# Binding a PAS domain-containing protein from Actinomycetes

The target is a PAS domain-containing protein from Actinomycetes: MFRSFFERSGACVARLDRGMRVVQANPDFLRQFGRSRPDTLGRDLCELLHPDDRPRVAEQLSRVADDPGTRFAERVVLMRRGAPAVTGELTGFGVTDRNGWLDGVVVLVDLDGRGGEAQPAGRLLTEVDARILEGIGAGVSTVQLAATLYLSRGGVEYHVTTLLRRFKVKNRPALISKAYSMGIFRVGSWPPRVLPQFIK

The starting design is an 80-residue minibinder: HDDDILEEFYALIENANDEQALASLIIKLLDLQDKAEKALEKAIKKGDPKAPERVARKIKFLEEFLRFLLRALKNIMNRQ

In silico complex, binder last:
């Protein structure tokens, strides 16, 4: 399947402004660096690098922003949240629009070796947590979930609160959004189902 | 409007014939990804349980297509 091949291959890309702050990043970038989209956007790209590499890369980023016909490739140590630092290759270049203005500085990141997605990874949900998450995604009430799962309403709320804390989100809509963005739910089907690889 | 997103992808492919053009297409797909992510948040807040799944499908398609374009860009860069 088209999806299965590309998921294993992964490719990280970000677009930067002239201040070298991340203004866009693809989902692979976010997963590999272990940071949410809000935590990533606006961040200086060099904060994701080992301090020893920052001056050299900052200089190269400025150069390609000023001369979009050039590019650079640098071997760097990449700092990730929820995963060990890893070496990789950072390739950067400027991109112009059809009027000749800088449209952005694009950086590609090719991590050495196979790292898992930074967070959350793998088997992180109990069967009960998965069923609760599915029910919330389907719009099932707390009362209906409690009845289906043989829990009190307070028991359901306890699991929801635990899920909110684990995923570092404030409310049920944010939890659902994060579950979709992290690929926890099978897409293309209804009702929502948690993919087995995320269940303990 | 699912058809509109697909038409934008096919138009982007037709223009992917050199490094700068392909990189510009990648930026355009990043814009579409951002818009789709915002649409997901709005769909969830509206409370229609099925709308978020439809938007997530579009997000997954954009993600896979972007991976394809990134690989194509890397191949072009490696030939030079």
């Amino acid at each position: 399947m088209f999806r299965s091949f590309f998921e294993r291959s992964g490719a990280c890309v970000a677009r930067l402004d002239r201040g070298m702050r991340v203004v866009q990043a693809n989902p692979d970038f976010l997963r590999q660096f272990g940071r949410s989209r809000p935590d990533t956007l606006g961040r200086d790209l060099c904060e994701l690098l080992h301090p020893d590499d920052r001056p050299r890369v900052a200089e190269q980023l400025s150069r390609v922003a000023d001369d979009p016909g050039t590019r650079f490739a640098e071997r760097v140590v990449l700092m990730r949240r929820g995963a060990p630092a890893v070496t990789g290759e950072l390739t950067g270049f400027g991109v112009t629009d059809r009027n000749g203005w800088l449209d952005g500085v694009v950086v590609l990141v090719d991590l050495d070796g196979r790292g898992g997605e930074a967070q959350p990874a793998g088997r992180l949900l109990t069967e009960v947590d998965a069923r609760i998450l599915e029910g919330i995604g389907a719009g099932v009430s707390t009362v209906q979930l409690a009845a289906t799962l043989y829990l009190s309403r307070g028991g359901v709320e306890y699991h929801v609160t635990t899920l909110l804390r684990r995923f570092k989100v404030k409310n049920r809509p944010a939890l659902i959004s994060k579950a979709y963005s992290m690929g926890i739910f099978r897409v293309g089907s209804w009702p929502p189902r948690v993919l087995p690889q995320f269940i303990k | 409007h699912d058809d509109d997103i697909l038409e934008e992808f096919y138009a982007l492919i037709e223009n992917a014939n050199d490094e700068q053009a392909l990189a510009s297409l990648i930026i355009k797909l990043l814009d579409l990804q951002d818009k789709a992510e915002k649409a997901l948040e709005k769909a969830i807040k509206k409370g229609d349980p099925k709308a978020p799944e439809r938007v997530a499908r579009k997000i997954k398609f954009l993600e896979e297509f972007l991976r394809f374009l990134l690989r194509a860009l890397k191949n072009i860069m490696n030939r030079q």

All structures and binding effects described here come from computation, and none has been measured.

## Helix 2 and the start of helix 3

The first design makes the change A23I in binder helix 2, where alanine rests on the target's strand residues F93 and V95. Predicted affinity increases, and this becomes the working design. The isoleucine packs against target F93 and V106, probably covering this hydrophobic patch better than a methyl group can.

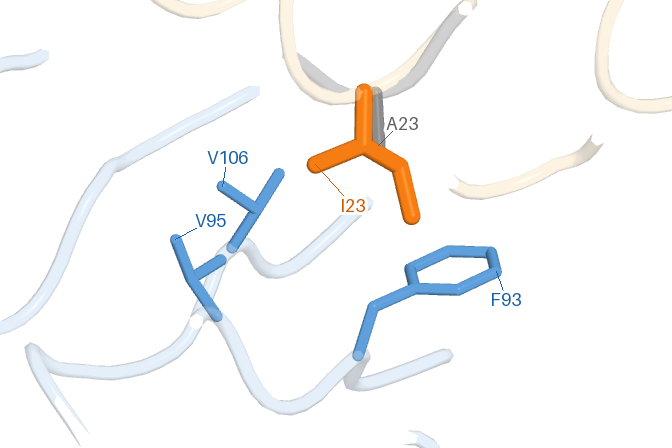
Binder change A23I beside target F93, V95 and V106, with the old side chain gray, the new one orange and target residues blue. The close-ups each come from a single predicted structure, whose polar contacts are dashed; the discussion ignores those that don't recur across predictions.

The next design combines E19Q, E41I and E53I. Binder E19 forms a salt bridge with target R71, E41 grazes target S177, and E53 hydrogen-bonds to the backbone of target G188 and S189. The set is predicted to weaken binding and is dropped. Q19 keeps a hydrogen bond to the arginine, but neither isoleucine finds a lasting partner. Lost polar contacts plausibly account for the cost.

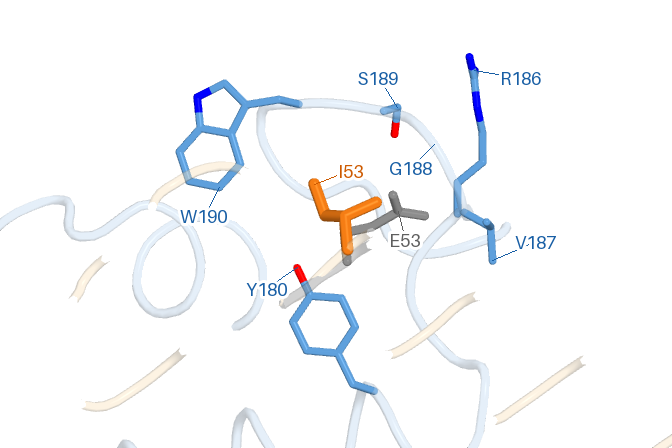
Binder change E53I near target Y180, G188, S189 and W190.

L30E and I44N alter two helix 2 residues: the leucine lies on target Q24 and N26, the isoleucine on target P173, I176 and S177. Predicted affinity decreases sharply, so neither is kept. No reliable binding pose emerges. Both changes put polar groups where hydrocarbon was packed, which may make burial costly.

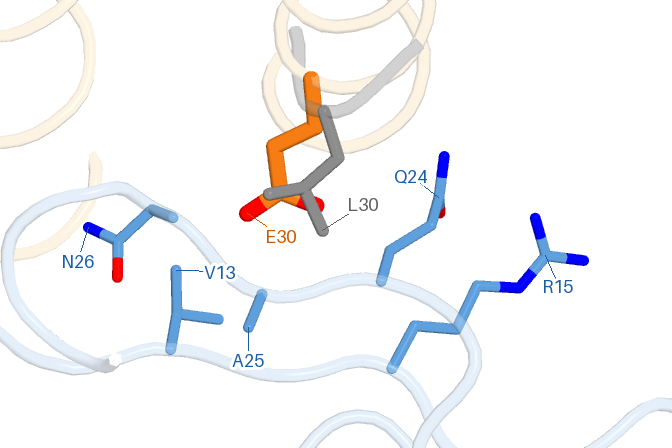
Binder change L30E, overlaid on the earlier design's pose, near target V13, Q24 and N26.

I23M replaces the isoleucine that touches target F93 and V106. Predicted binding is essentially unchanged, and I23 stays. Methionine also reaches target G94 and V95, while a few contacts elsewhere come and go. The patch seems to accept either larger hydrophobic residue.

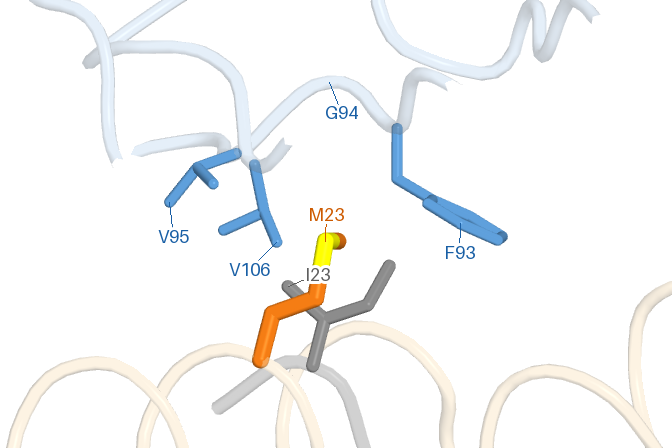
Binder change I23M with target F93, G94, V95 and V106.

## The polar middle of the interface

D34E, E41D and E63R come together. Binder D34 bonds to target Q24 and R37, E41 only brushes target S177, and E63 in helix 3 pairs with target R31. This design is predicted to bind more tightly and becomes the working design. E34 retains the salt bridge to target R37, and D41 hydrogen-bonds to S177. R63, though near the positive R31, pairs with target D28 and bonds to the backbone of target M182. The new polar contacts probably help, but their shares cannot be separated.

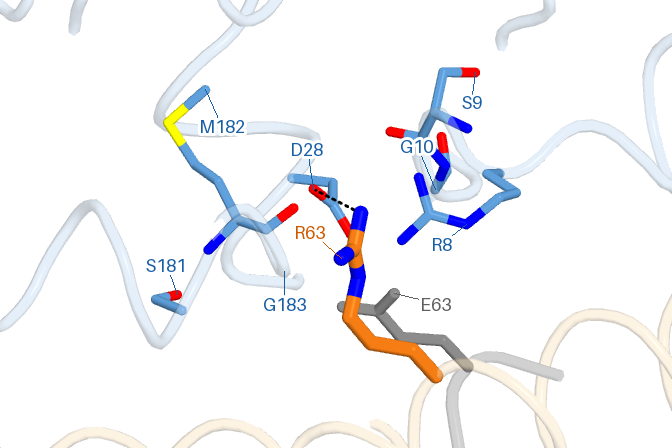
Binder change E63R near target D28, S181 and M182.

Next come E37N, K50Y and R71I. Binder E37 lies on target P27 and hydrogen-bonds to target S181, K50 rests on target W190, and the binder's R71 has no persistent partner. The design is inferior by the score and is set aside. Y50 still touches W190 and I71 meets target F5, but the shorter N37 loses the S181 bond, one possible cause.

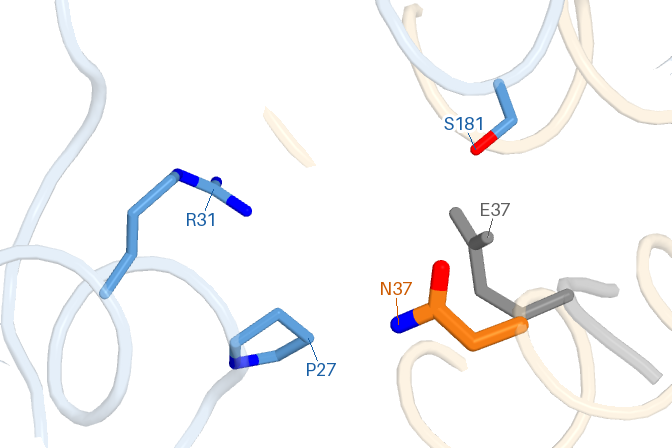
Binder change E37N with target P27, R31 and S181.

R71K alone changes that unpartnered binder arginine in helix 3. Predicted affinity holds about level, and the arginine is retained. Lysine makes no stable contact either, suggesting that the choice of positive residue matters little here.

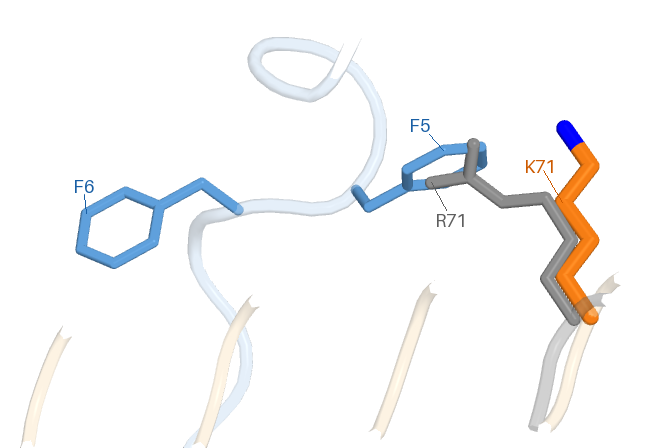
Binder change R71K near target F5 and F6.

R57L and L66F both fall in helix 3, where R57 skims target V187 and G188 and L66 packs against target V13. The pair is predicted to destabilize the complex greatly and is discarded. L57 has no regular contact, while F66 touches target V13 and N26. Farther away, binder Q20 loses its hydrogen bonds to target T96. The rigid ring may fit poorly, although the lost arginine could also matter.

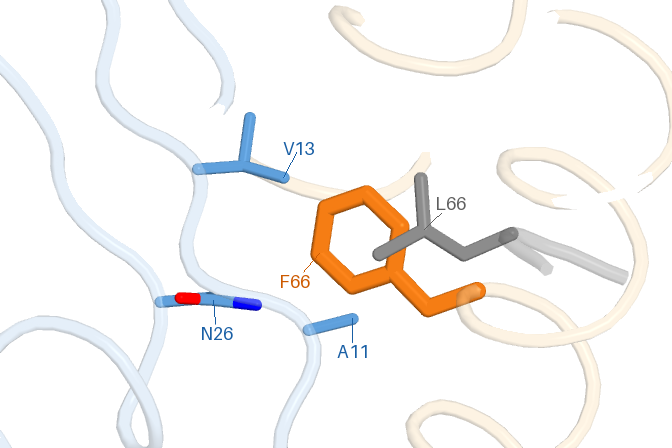
Binder change L66F with target A11, V13 and N26.

Q33N shortens a helix 2 glutamine that hydrogen-bonds to target N26 and lies against target P27. It is predicted to weaken binding, so Q33 remains. Asparagine keeps the proline contact but loses the hydrogen bond. With the same amide on a chain one carbon shorter, the likely problem is reach.

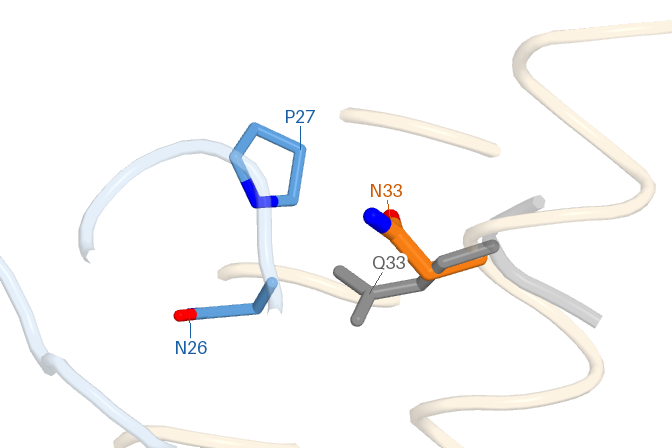
Binder change Q33N beside target N26 and P27.

K60E and R67I remove two positive charges from helix 3, at residues resting on target V187 and F6 respectively. Predicted affinity decreases, and the working design stands. The binder shifts: E60 pairs with target R3 but sits near the negative E7, and I67 meets target A11. Binder Q33 and E37 lose their hydrogen bonds, so the cost may come from the displacement.

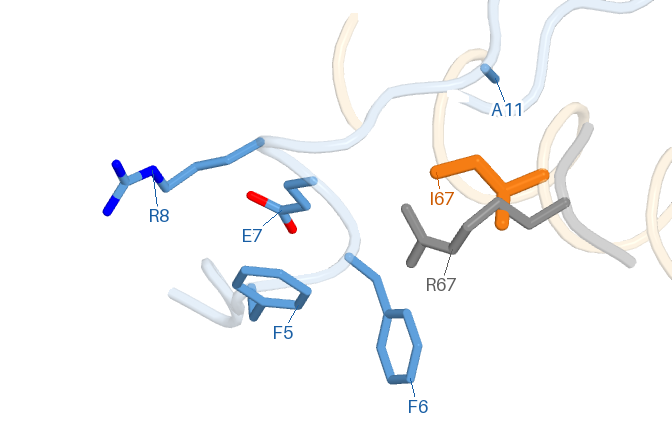
Binder change R67I near target F6, E7 and A11.

E34Q and R63A alter the binder's salt-bridge partners for target R37 and D28, respectively. This design is predicted to bind much more weakly and is not adopted. Q34 makes only glancing contact, and A63 loses both D28 and the target M182 backbone. Binder E37 picks up target R37, apparently without compensating. At least one of the two original side chains seems important.

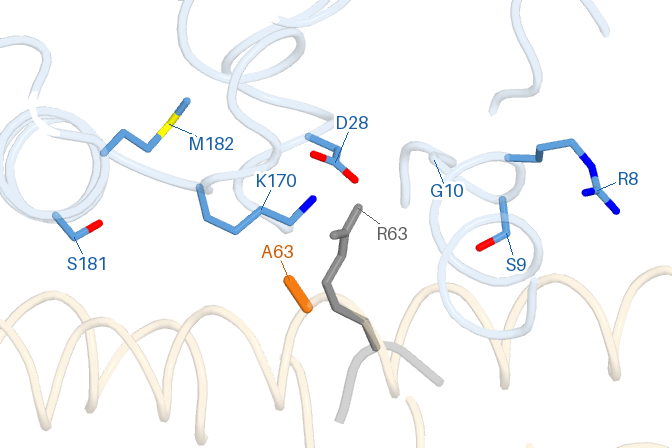
Binder change R63A near target D28, S181 and M182.

L30N comes with E37M. Binder L30 packs on target V13, Q24 and N26, while E37 touches target P27 and bonds to S181. Predicted affinity falls steeply, and both are dropped. N30 loses N26, and M37 keeps the proline but loses the hydrogen bond. This echoes the earlier designs with a polar residue at 30 or no S181 bond from 37, though neither effect is isolated.

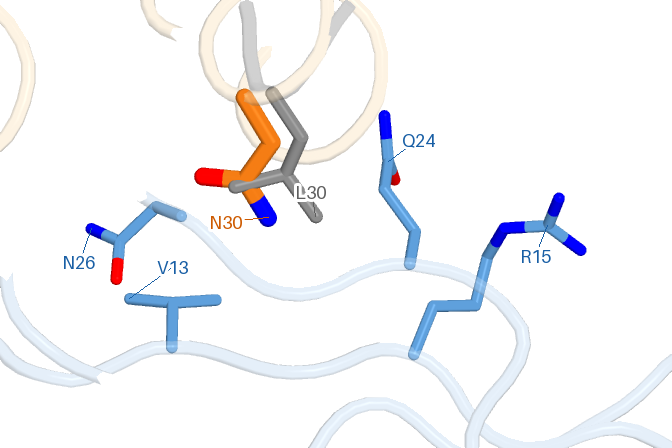
Binder change L30N with target V13, R15, Q24 and N26.

## Packing against the target's helices and strands

L40Y and L70Y replace leucines that sit on target S177, Y180 and S181 and on target V13 and L108, respectively. The pair is predicted to destabilize the complex and is not carried forward. Y70 touches target A11 and L108, but Y40 has no settled contact, and the binder moves, losing its bonds to S177 and S181. One or both rings may be too bulky.

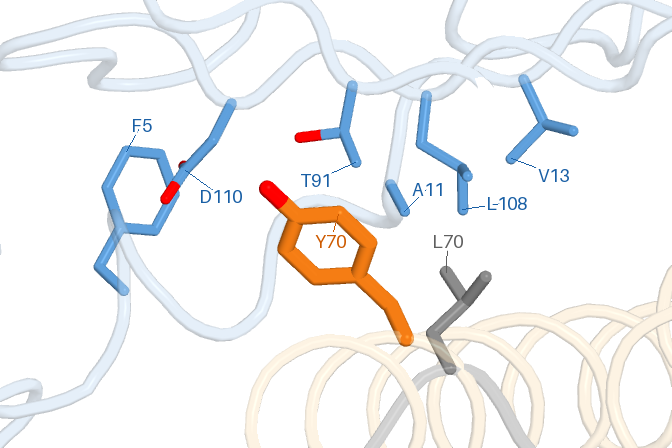
Binder change L70Y near target A11, V13 and L108.

The next design carries I44V, P52A and K60E. Binder I44 contacts target P173, I176 and S177, P52 lies on target Y180, and K60 on target V187. Predicted binding barely changes, so the working design stays. V44 now meets target S177 and K178, A52 meets S177, and binder P49 takes over P173 and I176. This end seems able to repack. E60 still touches V187, hinting that R67I, or the combination, caused the earlier loss with K60E.

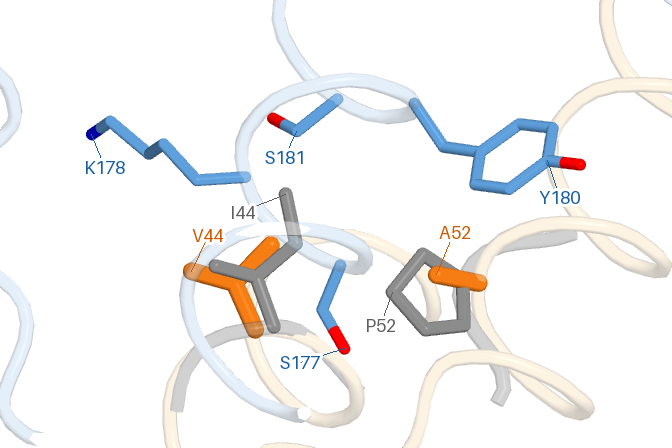
Binder changes I44V and P52A near target S177, K178 and Y180, with the old binder overlaid on the new pose.

E19D, L40F and L66W change the binder's salt bridge to target R71, its leucine on target S177, Y180 and S181, and its leucine on target V13. The design is far inferior by the score and is abandoned. D19 preserves the bridge, but the pose shifts, with F40 now on target F2 and W66 on target S9 and V13. As with earlier rings at 40 and 66, excess bulk is a reasonable suspect.

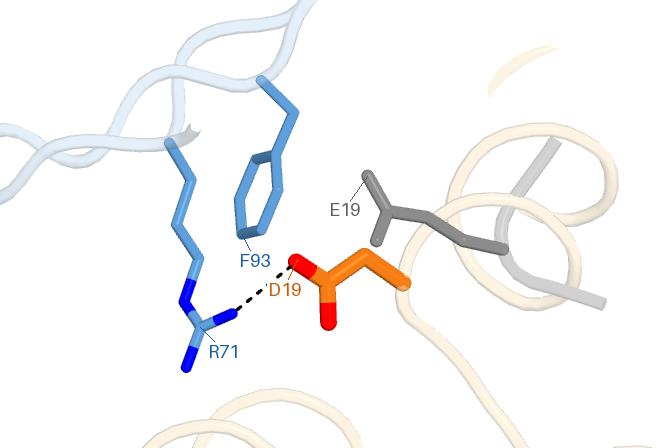
Binder change E19D with target R71 and F93.

L66M and L70V alter neighbouring helix 3 leucines, both touching target V13, with L70 also on target L108. Together they are predicted to strengthen binding, and both enter the working design. M66 stays on V13, V70 meets target A11 and L108, and binder K74 gains contact with L108. A flexible chain beside a smaller one may let the helix settle better against the strands.

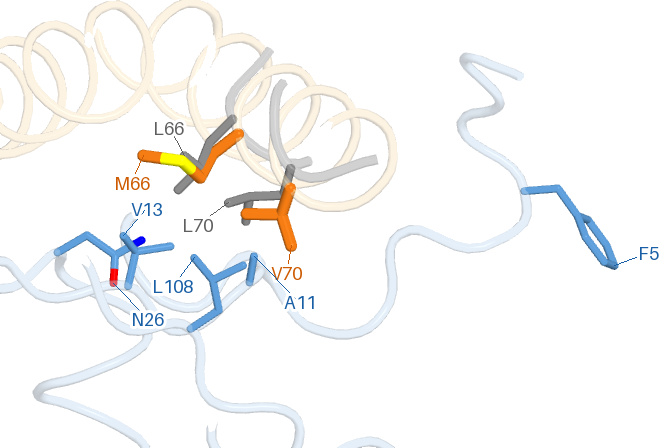
Binder changes L70V and L66M with target A11, V13 and L108.

## The whole interface

The best design carries A23I, D34E, E41D, E63R, L66M and L70V. It has a confidently modelled interface and is predicted to bind far more tightly than the start.

Its sequence is: HDDDILEEFYALIENANDEQALISLIIKLLDLQEKAEKALDKAIKKGDPKAPERVARKIKFLREFMRFLVRALKNIMNRQ

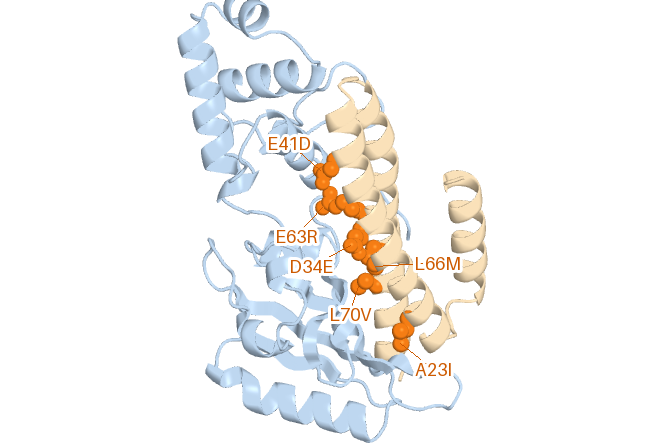
The final complex, with the target pale blue, the binder pale orange and side chains that differ from the start as orange spheres.

The predictions favor aliphatic side chains against the target's strands. Binder position 23 suits isoleucine or methionine against target F93 and V106. Leucine at 30, with methionine at 66 and valine at 70, covers the surface around target V13 and L108. Against the target's P173–S181 stretch, the favored design keeps leucine at 40 and isoleucine at 44, with some room for repacking.

Among polar contacts, the predictions favor glutamine at binder position 33 for target N26, glutamate at 34 for target R37, and arginine at 63 for target D28. They also lean toward acidic residues at 19, 37, 41 and 53, facing target R71, S181, S177 and the G188 backbone.

They argue against aromatic rings at binder positions 40, 66 and 70, polar residues at 30, shortening Q33, and giving up the charges at 34 and 63 together. Only positions 23, 33 and 71 are changed singly, so the other preferences are inferences from combined changes.